# Design review: a helical minibinder against ribosome-recycling factor

The starting design was a 69-residue minibinder that laid two helices against ribosome-recycling factor from *Wolbachia pipientis* wMel. All structures and binding outcomes here were computed predictions, not laboratory measurements.

Target sequence: MLNEIKAKTKERMLKTIQSFHDDIKGVRTGRASASLLDGIVVNIYGGHQKLNQVAGVSVIDNKTLSIKVWDISVVGEVKNAILNANLNLNPVVEGSTIRIALPDLTQETREKLVKLLHQFAENARIAIRNIRRDIMEETEKMKENKEISEDDFHGAKKEIQNITDDNIKKIDGELSIKEKDILNH

Starting design: SDSPEVKAIKRAIIKLIMPELYAIFDEENRLQAIIKRKGKKNAKKEQKRLAKLDKRVKKLFKLIQKLQQ

Modelled complex:
């Protein structure tokens, strides 16, 4: 019973953490990183290939990615996959290589991106707290219905709070890393 | 209170908003560079455009917040 409550809490909050990660992963920074392209799938050879399965991605400098496509005949499809990823990137083809230059970000734009990150984080923290509230209410009903003891109820509350705190720390940590990346590059 | 289907639609709408935000940010960067080069007195049209874009960003941020609730 306590283990079921613990597992339910972890599972529901994990979904929120995964959603938050996806939200902030998609926020562009001023720094070139191979991870910017991690989610891109290229439709070639009659199937779906991950970008890193058909090309080598290199960071040339803070603002420039180079994508060396191993098969020059599919360079156009790789470019189209990058364009269709909705990252507002402008890939330029040079033979078998695709170059992406990230625009310089002004301090004002960096501050707006940081504001968006904080909005995503706050919404994720609210979702975590709502999950905590829902599970606390369910657990209290189990006590009222004599499905668990008073001691089990207090143990469950402590575990739910500990799991909640751990997930808030994950949100805050990921926010801090991304914010630093935006502001310092 | 939202069904899984409604939540999925809301997240898809947020993903559609992000390209507009990036395009606005790129245009704001371009306008800010022009204003810096010309000086504020010689860039009144650019300042007016920048103010409109800032207003649009605020509206899009509010929309994203509402969709996440």
């Amino acid at each position: 019973m306590l283990n079921e409550i613990k597992a339910k809490t972890k599972e529901r909050m994990l979904k929120t953490i995964q959603s938050f990660h996806d939200d902030i992963k998609g926020v562009r920074t001023g720094r070139a990183s191979a991870s910017l392209l991690d989610g891109i799938v290229v439709n070639i050879y009659g199937g779906h290939q991950k970008l890193n399965q058909v090309a080598g991605v290199s960071v040339i400098d803070n603002k420039t990615l180079s994508i060396k496509v191993w098969d020059i005949s599919v360079v156009g499809e790789v470019k189209n996959a990058i364009l269709n990823a909705n990252l507002n990137l402008n890939p330029v083809v040079e033979g078998s290589t695709i170059r992406i230059a990230l625009p310089d970000l002004t301090q004002e734009t960096r501050e707006k991106l940081v504001k968006l990150l904080h909005q995503f984080a706050e919404n994720a923290r609210i979702a975590i707290r709502n999950i905590r509230r829902d599970i606390m209410e369910e657990t209290e009903k189990m006590k009222e219905n004599k499905e668990i003891s008073e001691d089990d109820f207090h143990g469950a509350k402590k575990e739910i709070q500990n799991i909640t705190d751990d997930n808030i720390k994950k949100i805050d940590g990921e926010l801090s890393i991304k914010e630093k990346d935006i502001l310092n590059h | 209170s939202d069904s899984p289907e409604v939540k999925a639609i809301k997240r898809a709408i947020i993903k559609l908003i992000m390209p507009e935000l990036y395009a606005i940010f790129d245009e704001e960067n371009r306008l800010q560079a022009i204003i810096k080069r010309k000086g504020k007195k010689n860039a009144k049209k650019e300042q007016k455009r920048l103010a409109k874009l800032d207003k649009r960003v605020k509206k899009l941020f509010k929309l994203i917040q509402k969709l996440q609730q």

On the binder's first helix, Met18 rested on target Leu116, and Phe25 on target Thr109, Lys112 and Leu113. Binder Arg11 reached target Ser19 and Asp23, binder Tyr22 and Asp26 engaged target Arg28, and binder Asn29 and Gln32 hydrogen-bonded to target Thr106.

On the second helix, Phe61 lay against target Lys115 and Leu116, and Gln68 against target Phe120 and Asn123. Binder Glu28 and Asp54, one from each helix, formed salt bridges with target Lys112.

## The first helix and its neighbors

Round 1 combined Tyr22Gln, Gln65Lys and Gln68Arg, which hurt predicted binding, so the starting design stayed. Binder Tyr22 had hydrogen-bonded to the backbone of target Gly26 and Arg28 and leaned on target Val27. Binder Gln65 had grazed target Gln119, and Gln68 had hydrogen-bonded to target Asn123. The variant could not be placed reliably. Losing the aromatic ring may have mattered, but the mutations' effects could not be separated.

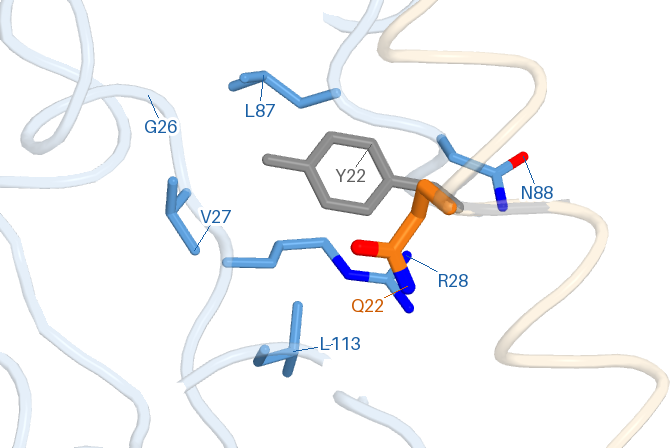
Tyr22Gln, with the old side chain gray, the new one orange, and target residues including Gly26, Val27 and Arg28 blue. Here and below, any dashes link polar atoms that lie close in one sampled model; the discussion ignores those that don't recur across predictions.

In round 2, Arg11Phe, Met18Gly and Glu28Gln sharply lowered predicted affinity and were dropped. They removed the charges that paired with target Asp23 and Lys112, along with the side chain covering target Leu116. No dependable pose emerged. Glycine also tends to destabilize helices, which may have compounded the damage.

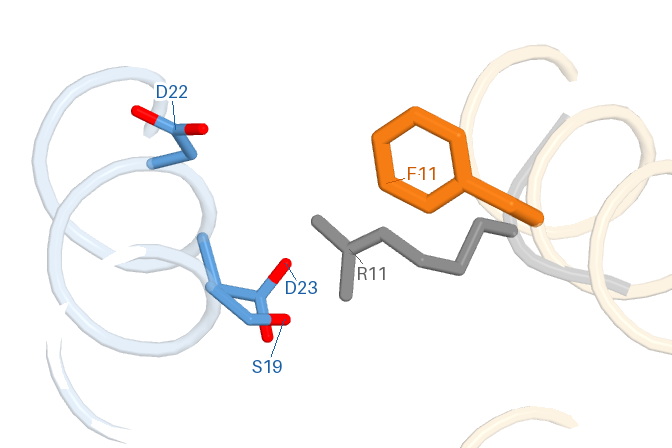
Arg11Phe beside target Ser19, Asp22 and Asp23.

When round 3 introduced Met18Val, Pro19Ile and Asp54Lys, modelled binding became much looser, and the set was rejected. Binder Met18 had touched target Leu116, while Pro19 had no lasting partner. The new binding geometry was uncertain, but turning binder Asp54 into lysine plausibly replaced attraction to target Lys112 with repulsion.

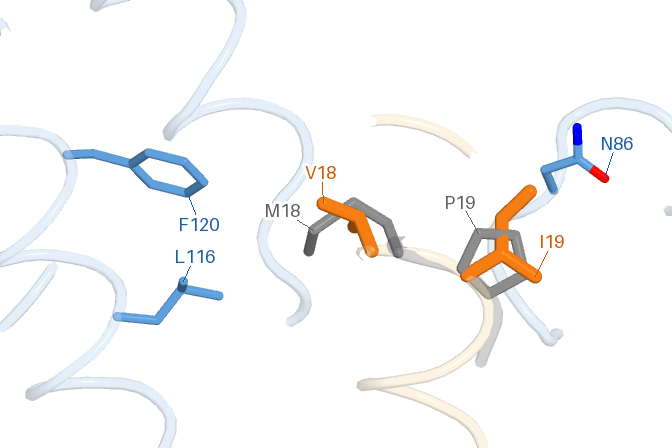
Met18Val and Pro19Ile with target Asn86, Leu116 and Phe120.

The predicted outcome for Arg11Lys in round 4, against the best design so far, was a wash. Lysine preserved the hydrogen bonding to target Ser19, now involving its backbone too, and the salt bridge to target Asp23. Either long, positive side chain apparently served here, and arginine stayed in place.

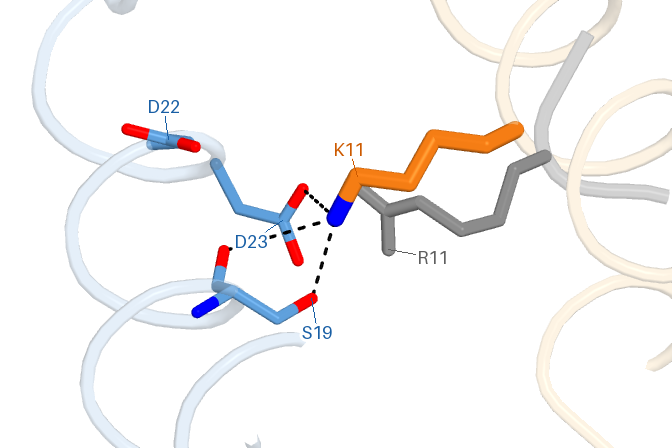
Arg11Lys beside target Ser19, Asp22 and Asp23.

In round 5, Met18Val alone helped predicted binding and was carried forward. Methionine had rested on target Leu116, whereas valine met target Phe120. Binder Tyr22 picked up target Leu116, and binder Asn29 gained contact with target Leu105 and the backbone of Thr106. In exchange, binder Arg11 lost its salt bridge, Tyr22 its packing against target Arg28, and Phe25 its contact with target Thr109.

The compact hydrophobic side chain seemingly let the helix settle into a better fit. This also suggested that the loss in round 3 involved Pro19Ile, Asp54Lys or both.

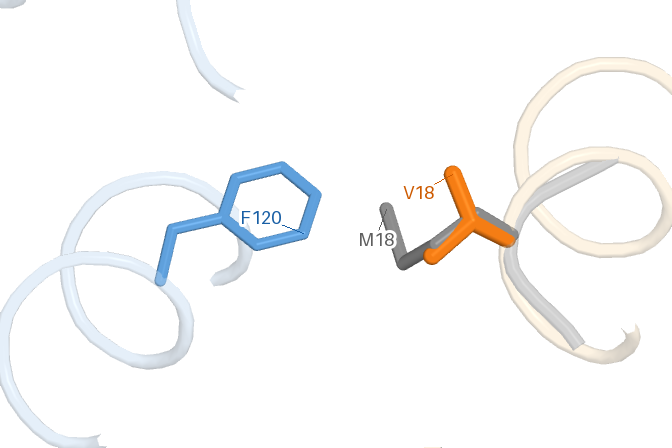
Met18Val next to target Phe120.

In round 6, Lys7Arg raised predicted affinity and joined Val18 in the best design so far. Lysine had made no consistent contact, but arginine formed a salt bridge with target Asp134, despite the like charge of target Arg133 nearby. Binder Gln68 also gained packing against target Ile126. Arginine's reach and broad charged group probably helped extend the interface along this target helix.

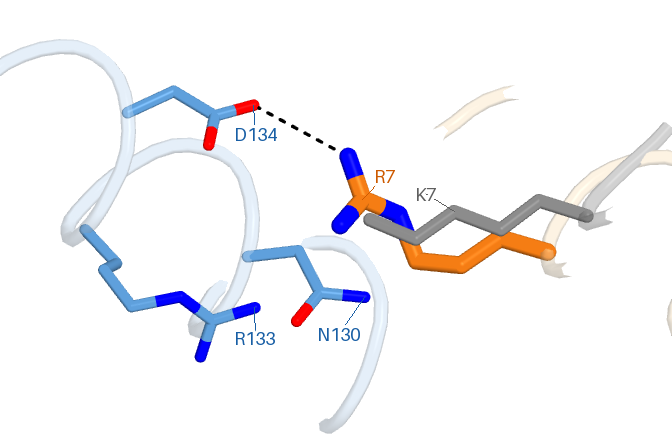
Lys7Arg with target Asn130, Arg133 and Asp134.

## The polar ends of the interface

With Gln68Leu in round 7, modelled binding became much looser, so glutamine stayed. It had hydrogen-bonded to target Asn123 and the backbone of target Gln119 while lying against Glu122, Asn123 and Ile126 on the same helix. Leucine kept only the packing on Asn123. Binder Arg7 also lost its salt bridge, although Tyr22 gained contact with target Gly26. Since leucine is similar in size, the missing amide was the likely cause.

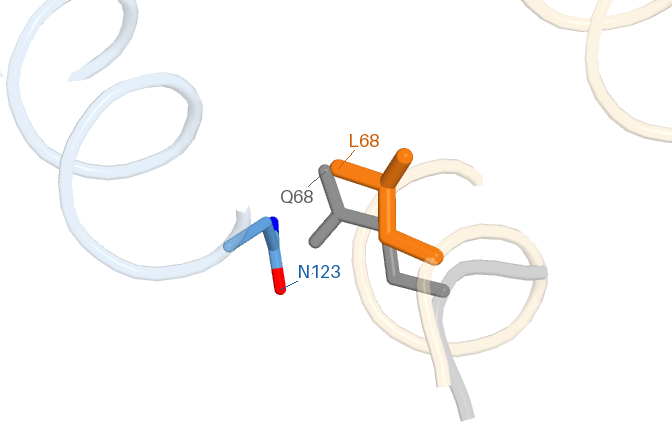
Gln68Leu next to target Asn123.

Against the best design so far, the predicted outcome for Asn29Met, Asp54Glu and Ile64Tyr in round 8 was a large loss, and none was kept. Binder Asn29 had hydrogen-bonded to target Asp104, Thr106 and Thr109, Asp54 had paired with target Lys112, and Ile64 had rested on target Gln119.

The variant sat elsewhere, with Met29 on target Ile60, Glu54 paired with target Lys68, and Tyr64 brushing target Gln53. Methionine cannot reproduce asparagine's hydrogen bonds, which offered one possible explanation for the move.

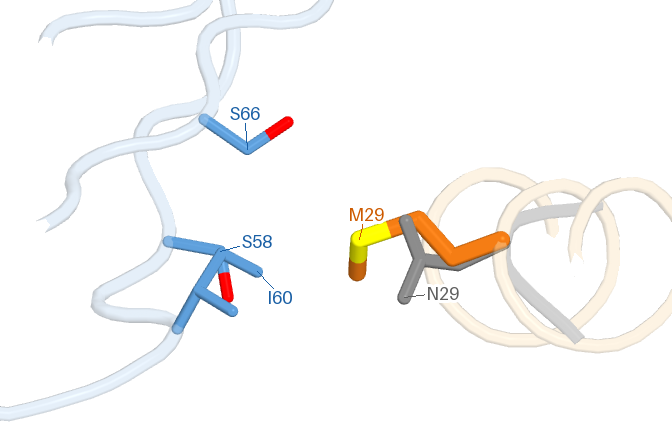
Asn29Met with target Ser58, Ile60 and Ser66.

## The hydrophobic center and the second helix

Round 9 brought together Arg11Lys, Tyr22Phe and Gln65Lys, which helped predicted binding and were all carried forward. By then binder Tyr22 lay on target Leu113 and Leu116 without its original hydrogen bonds. Phenylalanine kept that packing and added target Val27, suggesting that this nonpolar patch had no need for a hydroxyl.

Binder Lys65 lay more fully against target Gln119 than glutamine had, while position 11 had no stable contact before or after. The gain could not be assigned to any single mutation.

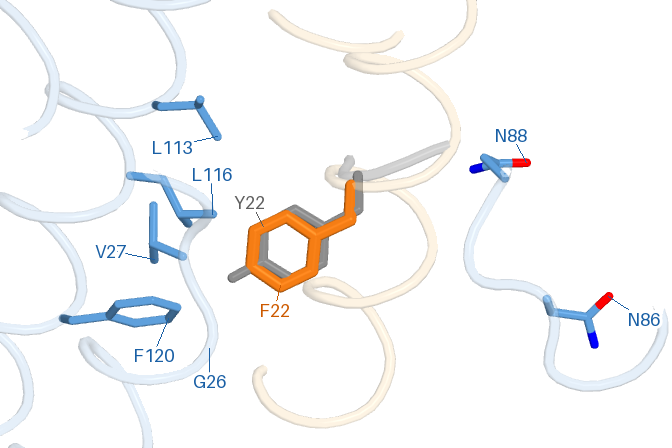
Tyr22Phe among target residues including Val27, Leu113, Leu116 and Phe120.

In round 10, Asp54Pro greatly lowered predicted affinity and was discarded. It removed a salt bridge to target Lys112, and the binder found no convincing placement. Proline also lacks the backbone hydrogen that a helix relies on, so lost charge, distorted shape or both could have been responsible.

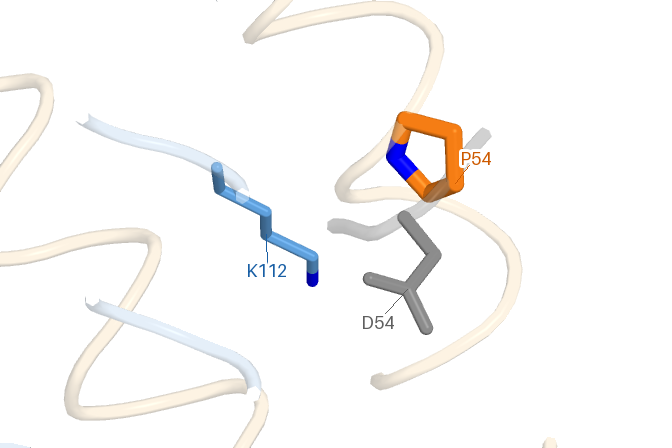
Asp54Pro next to target Lys112.

Introducing Gln68Arg in round 11 gave looser modelled binding, and glutamine again stayed. Arginine retained packing on target Glu122, Asn123 and Ile126 and a hydrogen bond to target Gln119. However, the hydrogen bonds to Asn123 and the Gln119 backbone disappeared, as did binder Arg7's contact with target Asn130. Together with the leucine result, this suggested that a longer polar side chain could only partly replace the amide.

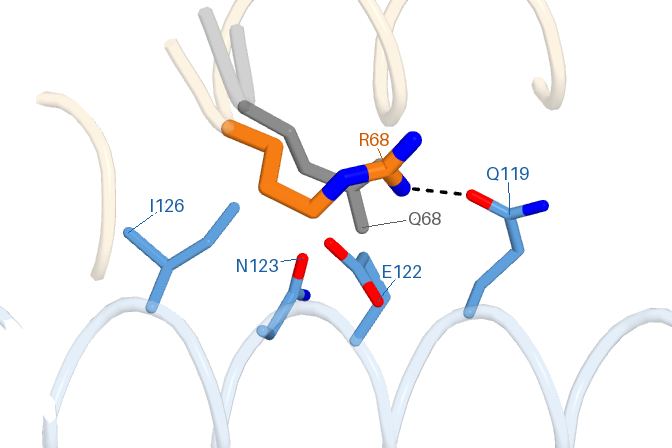
Gln68Arg with target Gln119, Glu122, Asn123 and Ile126.

## The acidic residues and the adjoining packing

For Glu28Tyr in round 12, the computed outcome relative to the best design so far was a large loss, so glutamate was retained. It had both lain against target Lys112 and paired with its charge. The variant had no trustworthy pose, but a bulky neutral ring was presumably a poor substitute for that pairing.

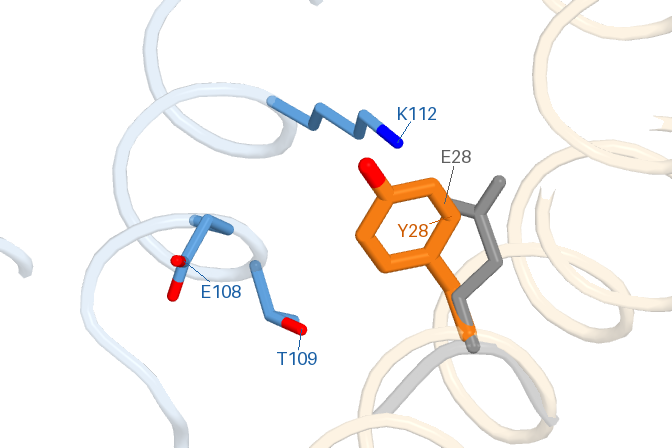
Glu28Tyr with target Glu108, Thr109 and Lys112.

Round 13 combined Leu21Phe, Phe61Asp and Ile64Thr, which badly hurt predicted binding and were dropped. Binder Leu21 had only skimmed target Leu116, Phe61 had covered target Lys115, Leu116 and Gln119, and Ile64 had also met Gln119. The new arrangement was unresolved. Smaller, polar residues may have stripped the second helix of its packing surface, though crowding from binder Phe21 was also possible.

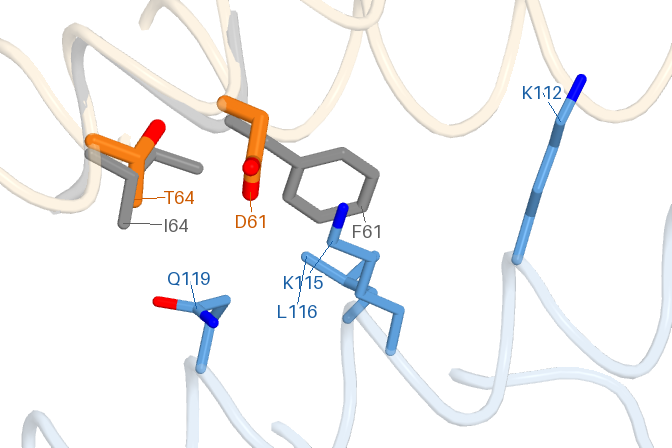
Phe61Asp and Ile64Thr with target Lys112, Lys115, Leu116 and Gln119.

In round 14, Asp26Val steeply lowered expected affinity and was rejected. In the best design so far, aspartate rested on target Asn88, whereas valine only grazed target Asn88 and Pro103. The binder shifted, bringing Lys11 to target Ser19 and Asp23 and Ile14 to target Phe120, while Arg7 left target Asn130, Arg133 and Asp134. That trade appeared unfavorable, but the contacts did not explain why valine prompted it.

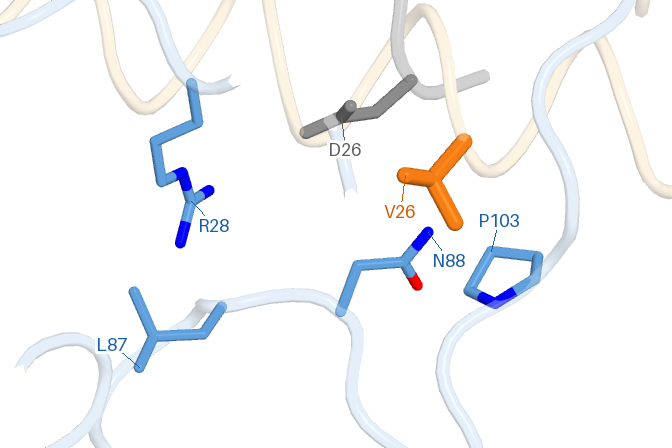
Asp26Val with target Arg28, Leu87, Asn88 and Pro103.

When round 15 introduced Glu28Asp, Phe61Glu and Ile64His, modelled binding became far looser, and none was kept. The binder adopted a different pose in which these positions, formerly against target Lys112, Lys115, Leu116 and Gln119, made no lasting contact. Aspartate's shorter reach may have contributed, as may placing a charge where binder Phe61 had covered target Leu116, as in round 13.

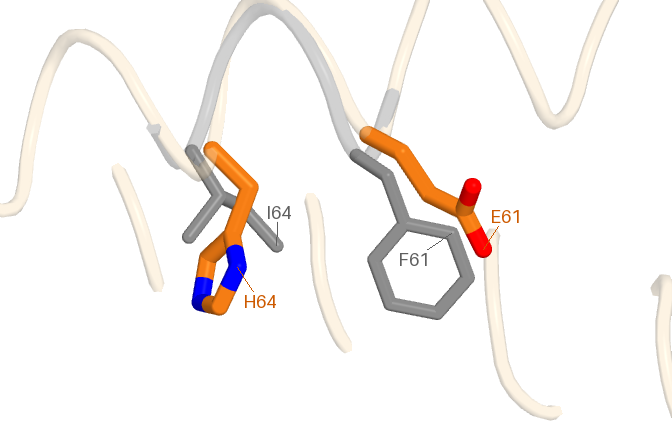
Phe61Glu and Ile64His on the binder.

## The whole interface

The best design overall came from round 9 and carried Lys7Arg, Arg11Lys, Met18Val, Tyr22Phe and Gln65Lys. Its predicted binding was far better than that of the starting design, and its interface was modelled with confidence.

Final design: SDSPEVRAIKKAIIKLIVPELFAIFDEENRLQAIIKRKGKKNAKKEQKRLAKLDKRVKKLFKLIKKLQQ

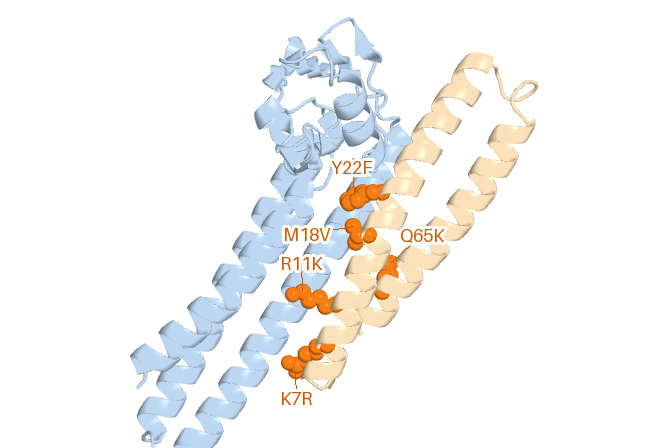
The final complex, with the target pale blue, the binder pale orange, and side chains that differ from the start as orange spheres.

The predictions favored a hydrophobic center, with compact binder Val18 against target Phe120 and binder Phe22, Phe25 and Phe61 around target Leu116. Binder Ile64 and Lys65 extended the packing to target Gln119. Of these positions, only 18 was tested alone, and 25 was never varied.

Around that center, they favored specific polar partners on the binder: acidic Glu28 and Asp54 for target Lys112, Arg7 for target Asp134, and Asp26 beside target Asn88. Amides held the ends, with Gln68 bonding to target Gln119 and Asn123, and Asn29 and the untested Gln32 bonding to target Thr106 and Thr109. Binder position 11 accepted lysine or arginine.

Single mutations argued against valine at binder position 26, tyrosine at 28, proline at 54, and leucine or arginine at 68. Less directly, the predictions for combined mutations argued for avoiding glycine at 18, glutamine at 22, methionine at 29, a positive charge at 54 and an acid at 61.